The target is ribosomal RNA small subunit methyltransferase E from Selenomonadaceae.

Target sequence: MRRLFYKGMLADTIEITGSDAHHLMHVMRAKAGQEVIVVDDAGQVGRMEMTAFREEAVTMQLKERLAANTESPLELVLAQCLLKADKMDYVVQKAVELGVTEIVPVKSHNCVVRYDAKKAAARQQRWQKIAEEAAKQCGRTALTEVTSIVDLSALLKDFSGEDTEIVFCYENEADYTVKSCLQSAKGKRLVLLIGPEGGFTLDEAAAVQAAGGRAVTLGPRILRAETAAVAAITVAQYENGDLGA

Starting minibinder: SLAAAEARNAKRYVRKKAMKLKRAVKRGEPIDADAVMREVRRVLDSFRPGLTRESRDAYLREIERVLAQ

Backbone model:
Amino acid sequence: MRRLFYKGMLADTIEITGSDAHHLMHVMRAKAGQEVIVVDDAGQVGRMEMTAFREEAVTMQLKERLAANTESPLELVLAQCLLKADKMDYVVQKAVELGVTEIVPVKSHNCVVRYDAKKAAARQQRWQKIAEEAAKQCGRTALTEVTSIVDLSALLKDFSGEDTEIVFCYENEADYTVKSCLQSAKGKRLVLLIGPEGGFTLDEAAAVQAAGGRAVTLGPRILRAETAAVAAITVAQYENGDLGA
Amino acid sequence: SLAAAEARNAKRYVRKKAMKLKRAVKRGEPIDADAVMREVRRVLDSFRPGLTRESRDAYLREIERVLAQ
């Protein structure tokens, strides 16, 4: 059954508009009486019946509230330094599938891609759409937000605080394992900072550590950035989230 | 159960809202505190079967603290 995210709160009657309405009406050719699963802004889930159609809108009636909740108890932020287009899209999609709470694209010194303000906004919108489609496909009950692109100093300022652990995978760190770091951070919000293809500069690594961030190794082999992202998320959800028993 | 799911969803909603407000405060963005409190109260009341009054009041106080910064 198709899942939709509704901007608002579930009610006995709601109206779906925009691209989801277009898809239902023109791609799926939905008819009155057919049902969909709708997730609202607060994560409430309802089985909804489509009852009326008009240009650019589908009216739905609540049939049943559902006890669905697929969200990890770990609050996990992926801070992903910009990657080349296809790799960034892949990381966004897989991060959502693995239960990431929020994705923060980060521009850093060694990023190959550069975006002016207009292209940056267009890329954020693209990634948000990928995140939404991934959430629908894998059955999330919360939409993963992809923020605007921030620089590294803004990231560190935004996530300062004693309830948050910033962890970054750093090639010059040989000894402090991601496992040890995750075990020491039980109960905290995690920010996983993953570098671009070219890694972090010495000045950047120093700045992250000065802000309280923890440099960790993901083992003895050099991982591609998109591999490091998926691996770091997976082990975080295993140790502190919902992938472990 | 629906009640257990609602309790978890309410907690997640409040944590997400609080974090976004904290960032807005740090950035100096204008915030209509009364509108925020009305929205949060309305959303939390939609969880009432699964959310205790004590938890609801604690969540409202948490949001108030963030807005007072």

Every structure and effect described here is predicted, and none rests on a binding measurement.

The first round tries R12K/R23E in the binder's first helix, and the variant is predicted to bind far less avidly than the starting design. Binder R12 lies against target E71 and hydrogen bonds to the S72 backbone, while binder R23 forms a salt bridge with target E102 and rests on D158 and F159. The variant has no reliable pose. Glutamate facing those acids is a plausible cause, though the mutations are not separated.

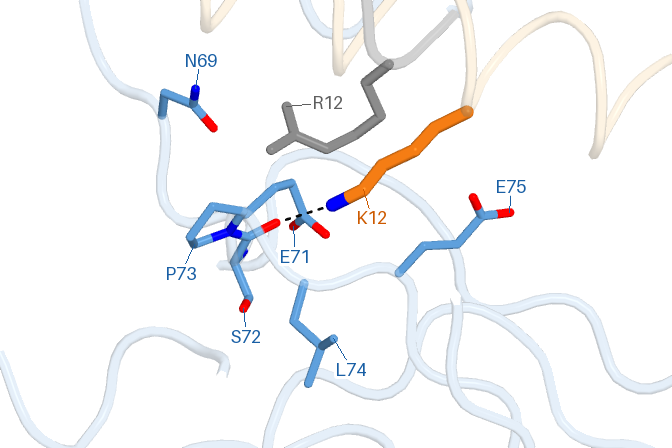
R12K beside target E71 and S72, with the old side chain gray, the new one orange and target residues blue. Only one of the repeated predictions is pictured each time, with dashes for its possible hydrogen bonds; some don't hold up in repeat predictions, and the text doesn't count them.

L2V/E6I, near the binder's N-terminus, is expected to weaken binding. L2 covers target R65 and A67, but the shorter valine reaches only A67. E6 only grazes target Q44 and R65, and isoleucine finds no lasting contact. The starting sequence remains the working design.

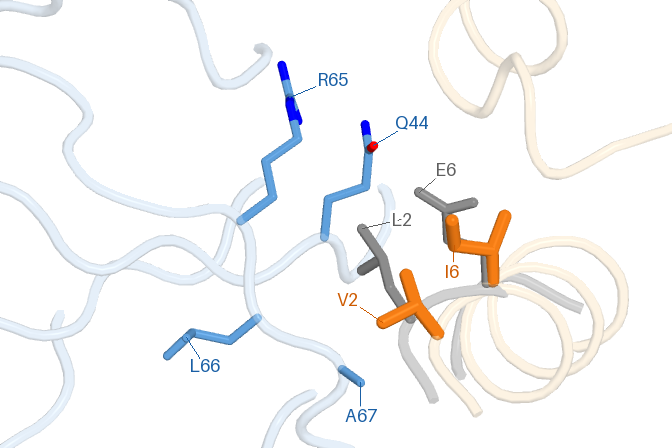
L2V/E6I near target Q44, R65 and A67.

If Y13Q/R27E goes ahead, the working design is predicted to be much the better binder. Y13 only brushes target A42, but R27, late in the first helix, pairs with target D158. Reversing that charge probably creates repulsion, and the variant cannot be placed with confidence.

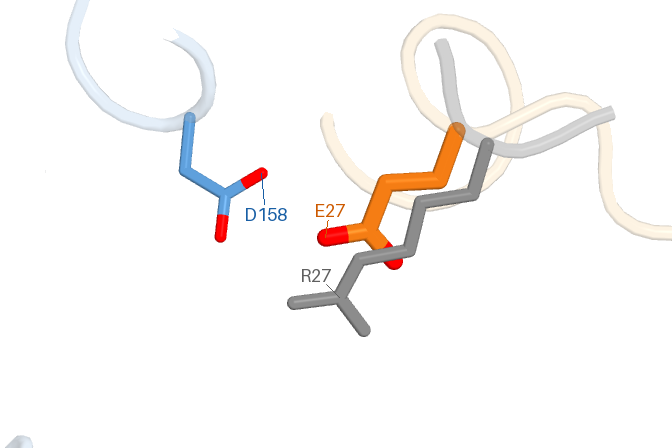
R27E beside target D158, with the variant overlaid on the working design's pose.

Introduce K16R/M19F, midway along the first helix, and the prediction is an improvement in binding. K16 hardly reaches target L143, whereas arginine lies on T101 and forms salt bridges with E75 and E102. Phenylalanine keeps methionine's contacts with target F159 and R189, offering them a flat aromatic face. Binder R12 also gains a salt bridge with target E71, while nearing the like-charged R140. Either mutation may drive the gain, and both enter the working design.

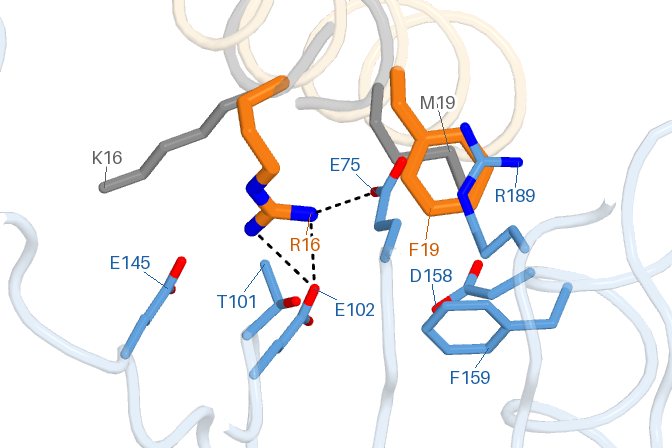
K16R/M19F among target E75, T101, E102, F159 and R189.

The S1N/N9D variant is predicted to bind less avidly than the working design. Binder position 1 skims target A67 either way. N9 hydrogen bonds to target N69 and the G43 backbone, and aspartate, lacking the amide's hydrogen bond donor, scarcely meets either. The salt bridges from binder R12 to target E71 and from R16 to E75 also disappear.

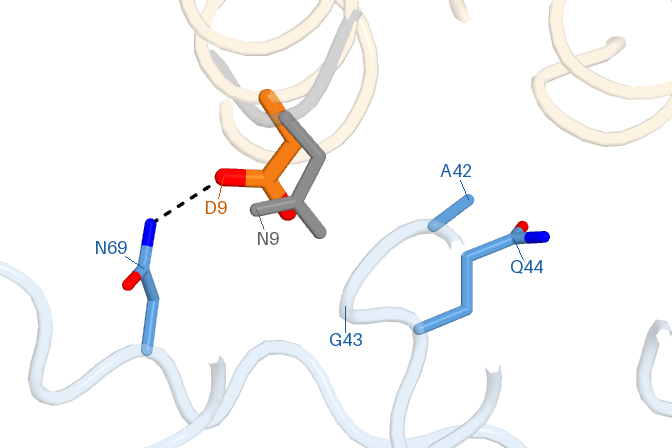
N9D beside target G43 and N69.

R12H/K26R is expected to weaken binding. Histidine still touches target E71 but gives up the salt bridge. At binder position 26, arginine keeps a backbone hydrogen bond to target S160 and trades the one to K157 for D158. Binder R16 loses its pairing with target E75 and E102, so the cost may extend beyond the mutated positions.

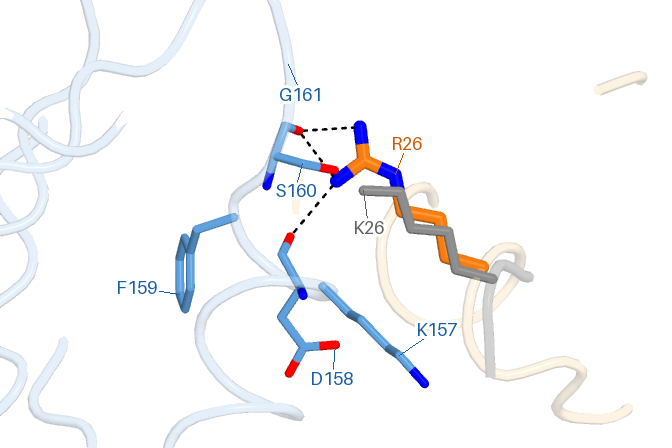
K26R along the target backbone from K157 to G161.

With F19Y/R27V, the working design is predicted to remain by far the better binder. Tyrosine adds a hydroxyl where binder F19 meets target F159 and R189, and valine removes the charge that pairs with target D158. No dependable pose emerges, so blame cannot be assigned, although this again accompanies the loss of R27.

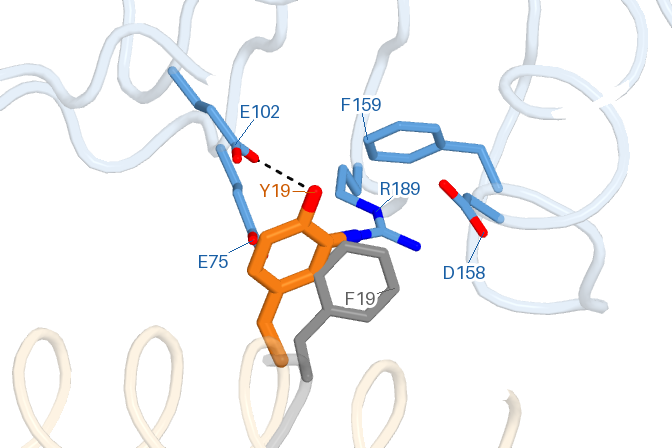
F19Y beside target F159 and R189.

Introduce R12K/R16Y and a decline in binding is predicted. Lysine stays on target E71 and bonds to the S72 backbone, but forms no salt bridge. Tyrosine keeps the contact with target T101 and hydrogen bonds to E102, replacing the ionic pairing with E75 and E102. Because K12 is compatible with a pose here, R23E looks the likelier culprit in the first round.

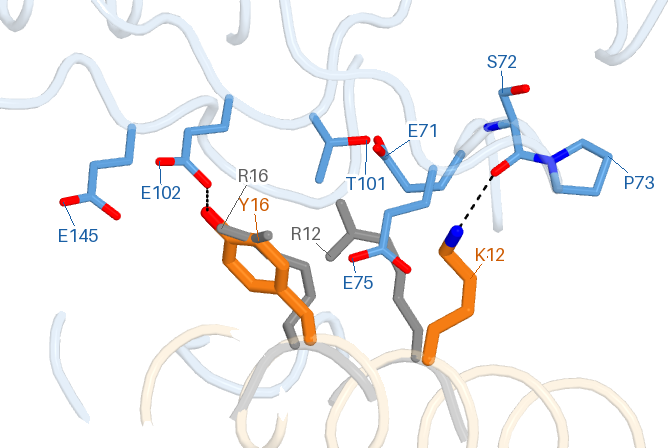
R12K/R16Y near target E71, S72, E75, T101 and E102.

The N9T/F19W variant is predicted to bind more avidly than the working design. Threonine sits against target G43 in place of asparagine's hydrogen bonds. Tryptophan keeps target F159 and R189 and extends to V77, while binder Y13 settles onto target A42. The salt bridges from binder R12 to target E71 and from R16 to E75 lapse, suggesting that broader nonpolar contact can outweigh them. Both mutations are carried forward.

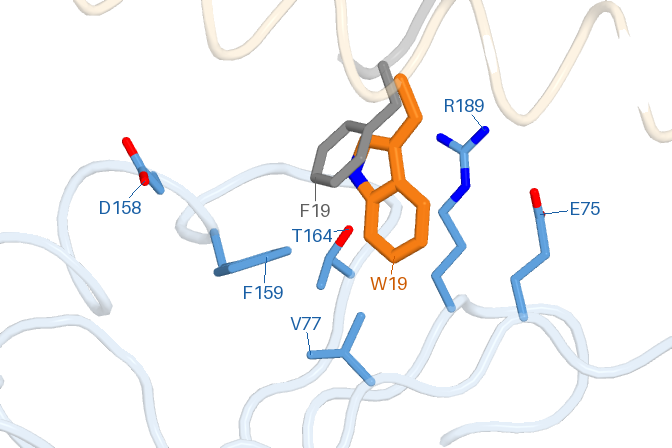
F19W among target V77, F159 and R189.

Y13Q/F47M is expected to weaken binding. Glutamine stays on target A42 and adds a hydrogen bond to its backbone. In the loop after the binder's second helix, methionine touches target A42 where F47 lay on Q44, and neighboring R48 leaves target R65. Contacts gained by binder R42, V43 and S46 apparently do not compensate, perhaps because two aromatic rings are gone.

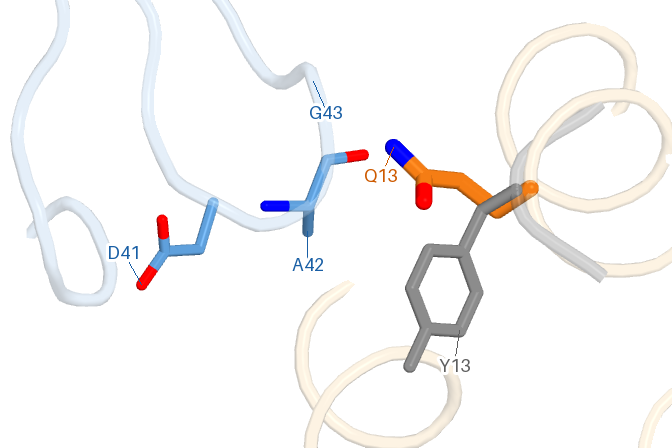
Y13Q beside target D41, A42 and G43.

If Y13E/V43A goes ahead, the working design is expected to be much the better binder, and the variant's placement is uncertain. Glutamate replaces the ring on target A42 with a negative charge close to D41. Alanine shortens the second-helix side chain that rests on target M9. Either could undermine this side of the interface.

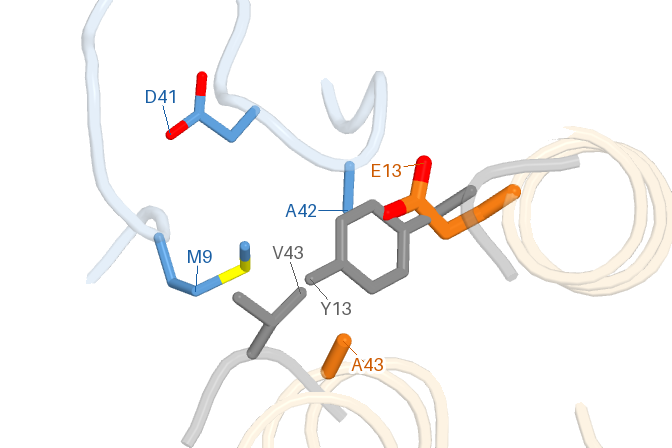
Y13E/V43A near target M9, D41 and A42.

Introduce A5V/Y13W and the predicted result is stronger binding. Valine extends alanine's contact with target A67 to A68, and tryptophan keeps a ring on target A42. Binder R12 regains its salt bridge with target E71. Larger nonpolar side chains plausibly cover these small alanines better, though neither mutation is tested alone. Both join the working design.

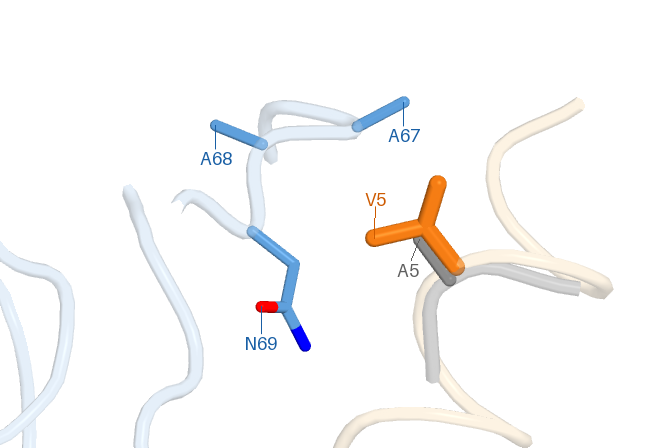
A5V beside target A67, A68 and N69.

The E6H/R12Y variant is predicted to bind about as well as the working design, which is retained. Histidine, like glutamate, only grazes target Q44. Tyrosine lies on target E71 and P73, giving up both the salt bridge and the repulsion from R140. Binder R16 loses its pairing with target E102, but W13 and R15 gain backbone hydrogen bonds to target D41 and P73. These exchanges seem to cancel.

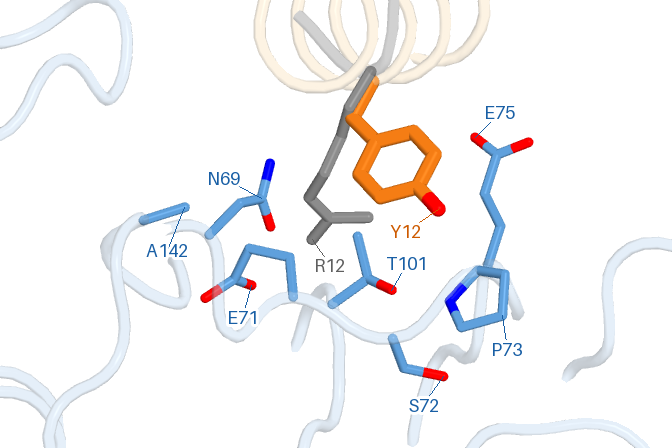
R12Y beside target E71 and P73.

R16N/K26N is expected to leave binding essentially as is, and is not adopted. N16 has little contact with target T101 and no salt bridge to E102, and N26 lets go of the target backbone at K157 and S160. Binder R12 switches to hydrogen bonds with target S72 and T101. The contacts do not fully explain the tolerance, but neither R16 nor K26 appears essential.

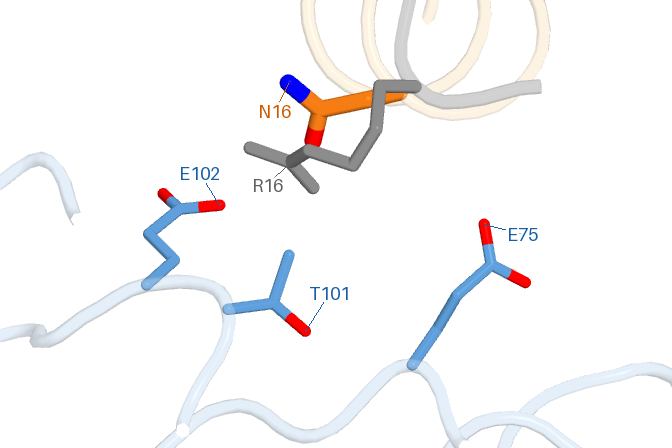
R16N near target E75, T101 and E102.

With V5K/R27E, the working design is predicted to stay well ahead as a binder. Lysine replaces the valine on target A67 and A68, and glutamate again faces target D158. As with the earlier replacements of R27, no convincing pose is found.

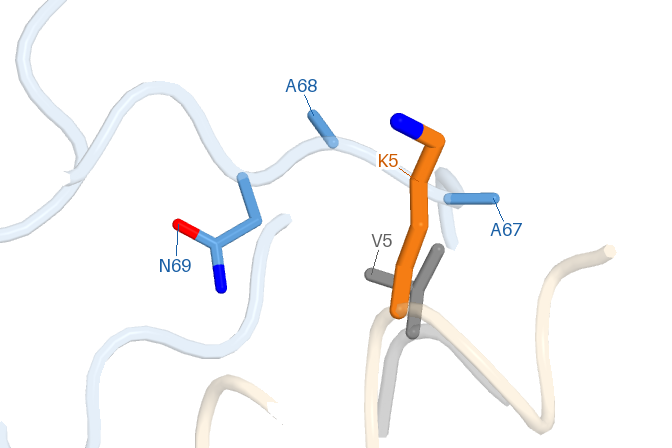
V5K beside target A67, A68 and N69.

Introduce V5K/S46W and a steep decline in binding is predicted. Lysine keeps target A67 but loses A68. At the end of the binder's second helix, tryptophan touches target M9 and L10 and makes a backbone hydrogen bond with R65, but forfeits serine's bond to Q44. Binder R48 also leaves target R65. Added bulk thus guarantees nothing. A pose survives with K5, which points to R27E as the reason it vanished in the previous round.

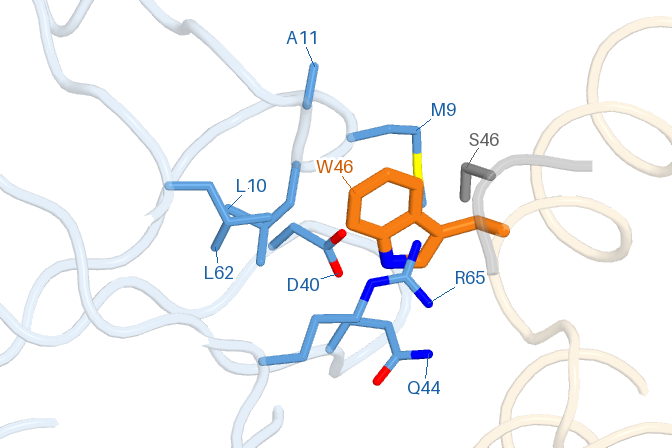
S46W near target M9, L10, Q44 and R65.

The best design carries A5V/N9T/Y13W/K16R/M19W. It has a confidently modelled interface and is predicted to bind far better than the start.

Final sequence: SLAAVEARTAKRWVRRKAWKLKRAVKRGEPIDADAVMREVRRVLDSFRPGLTRESRDAYLREIERVLAQ

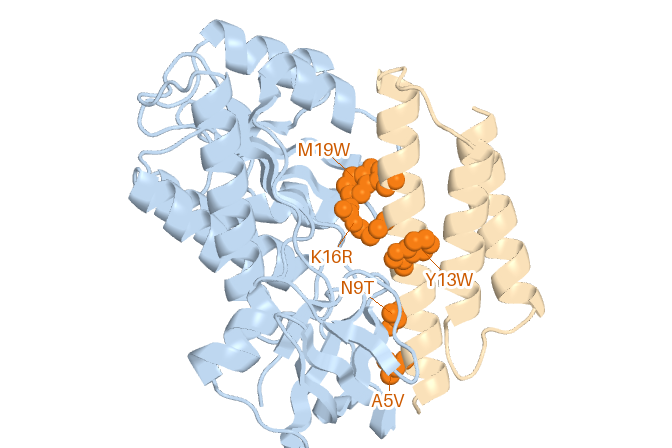
The final complex, with the target pale blue, the binder pale orange and side chains that differ from the start as orange spheres.

The predictions favor a first helix that combines nonpolar coverage with positive charge. On the binder, that means leucine at 2 and valine at 5 over the target's R65 to A68 stretch, threonine at 9 against G43, and tryptophans at 13 on A42 and at 19 on V77, F159 and R189. Binder R23 and R27 are worth keeping opposite target E102 and D158, while positions 12, 16 and 26 tolerate some substitutions. Binder V43, a small polar S46 and aromatic F47 suit the surface around target M9, A42 and Q44. Although every mutation is tested in a pair, the predictions argue against acids at binder positions 9, 13, 23 and 27, lysine at 5, bulk at 46, and shorter side chains at 2 and 43.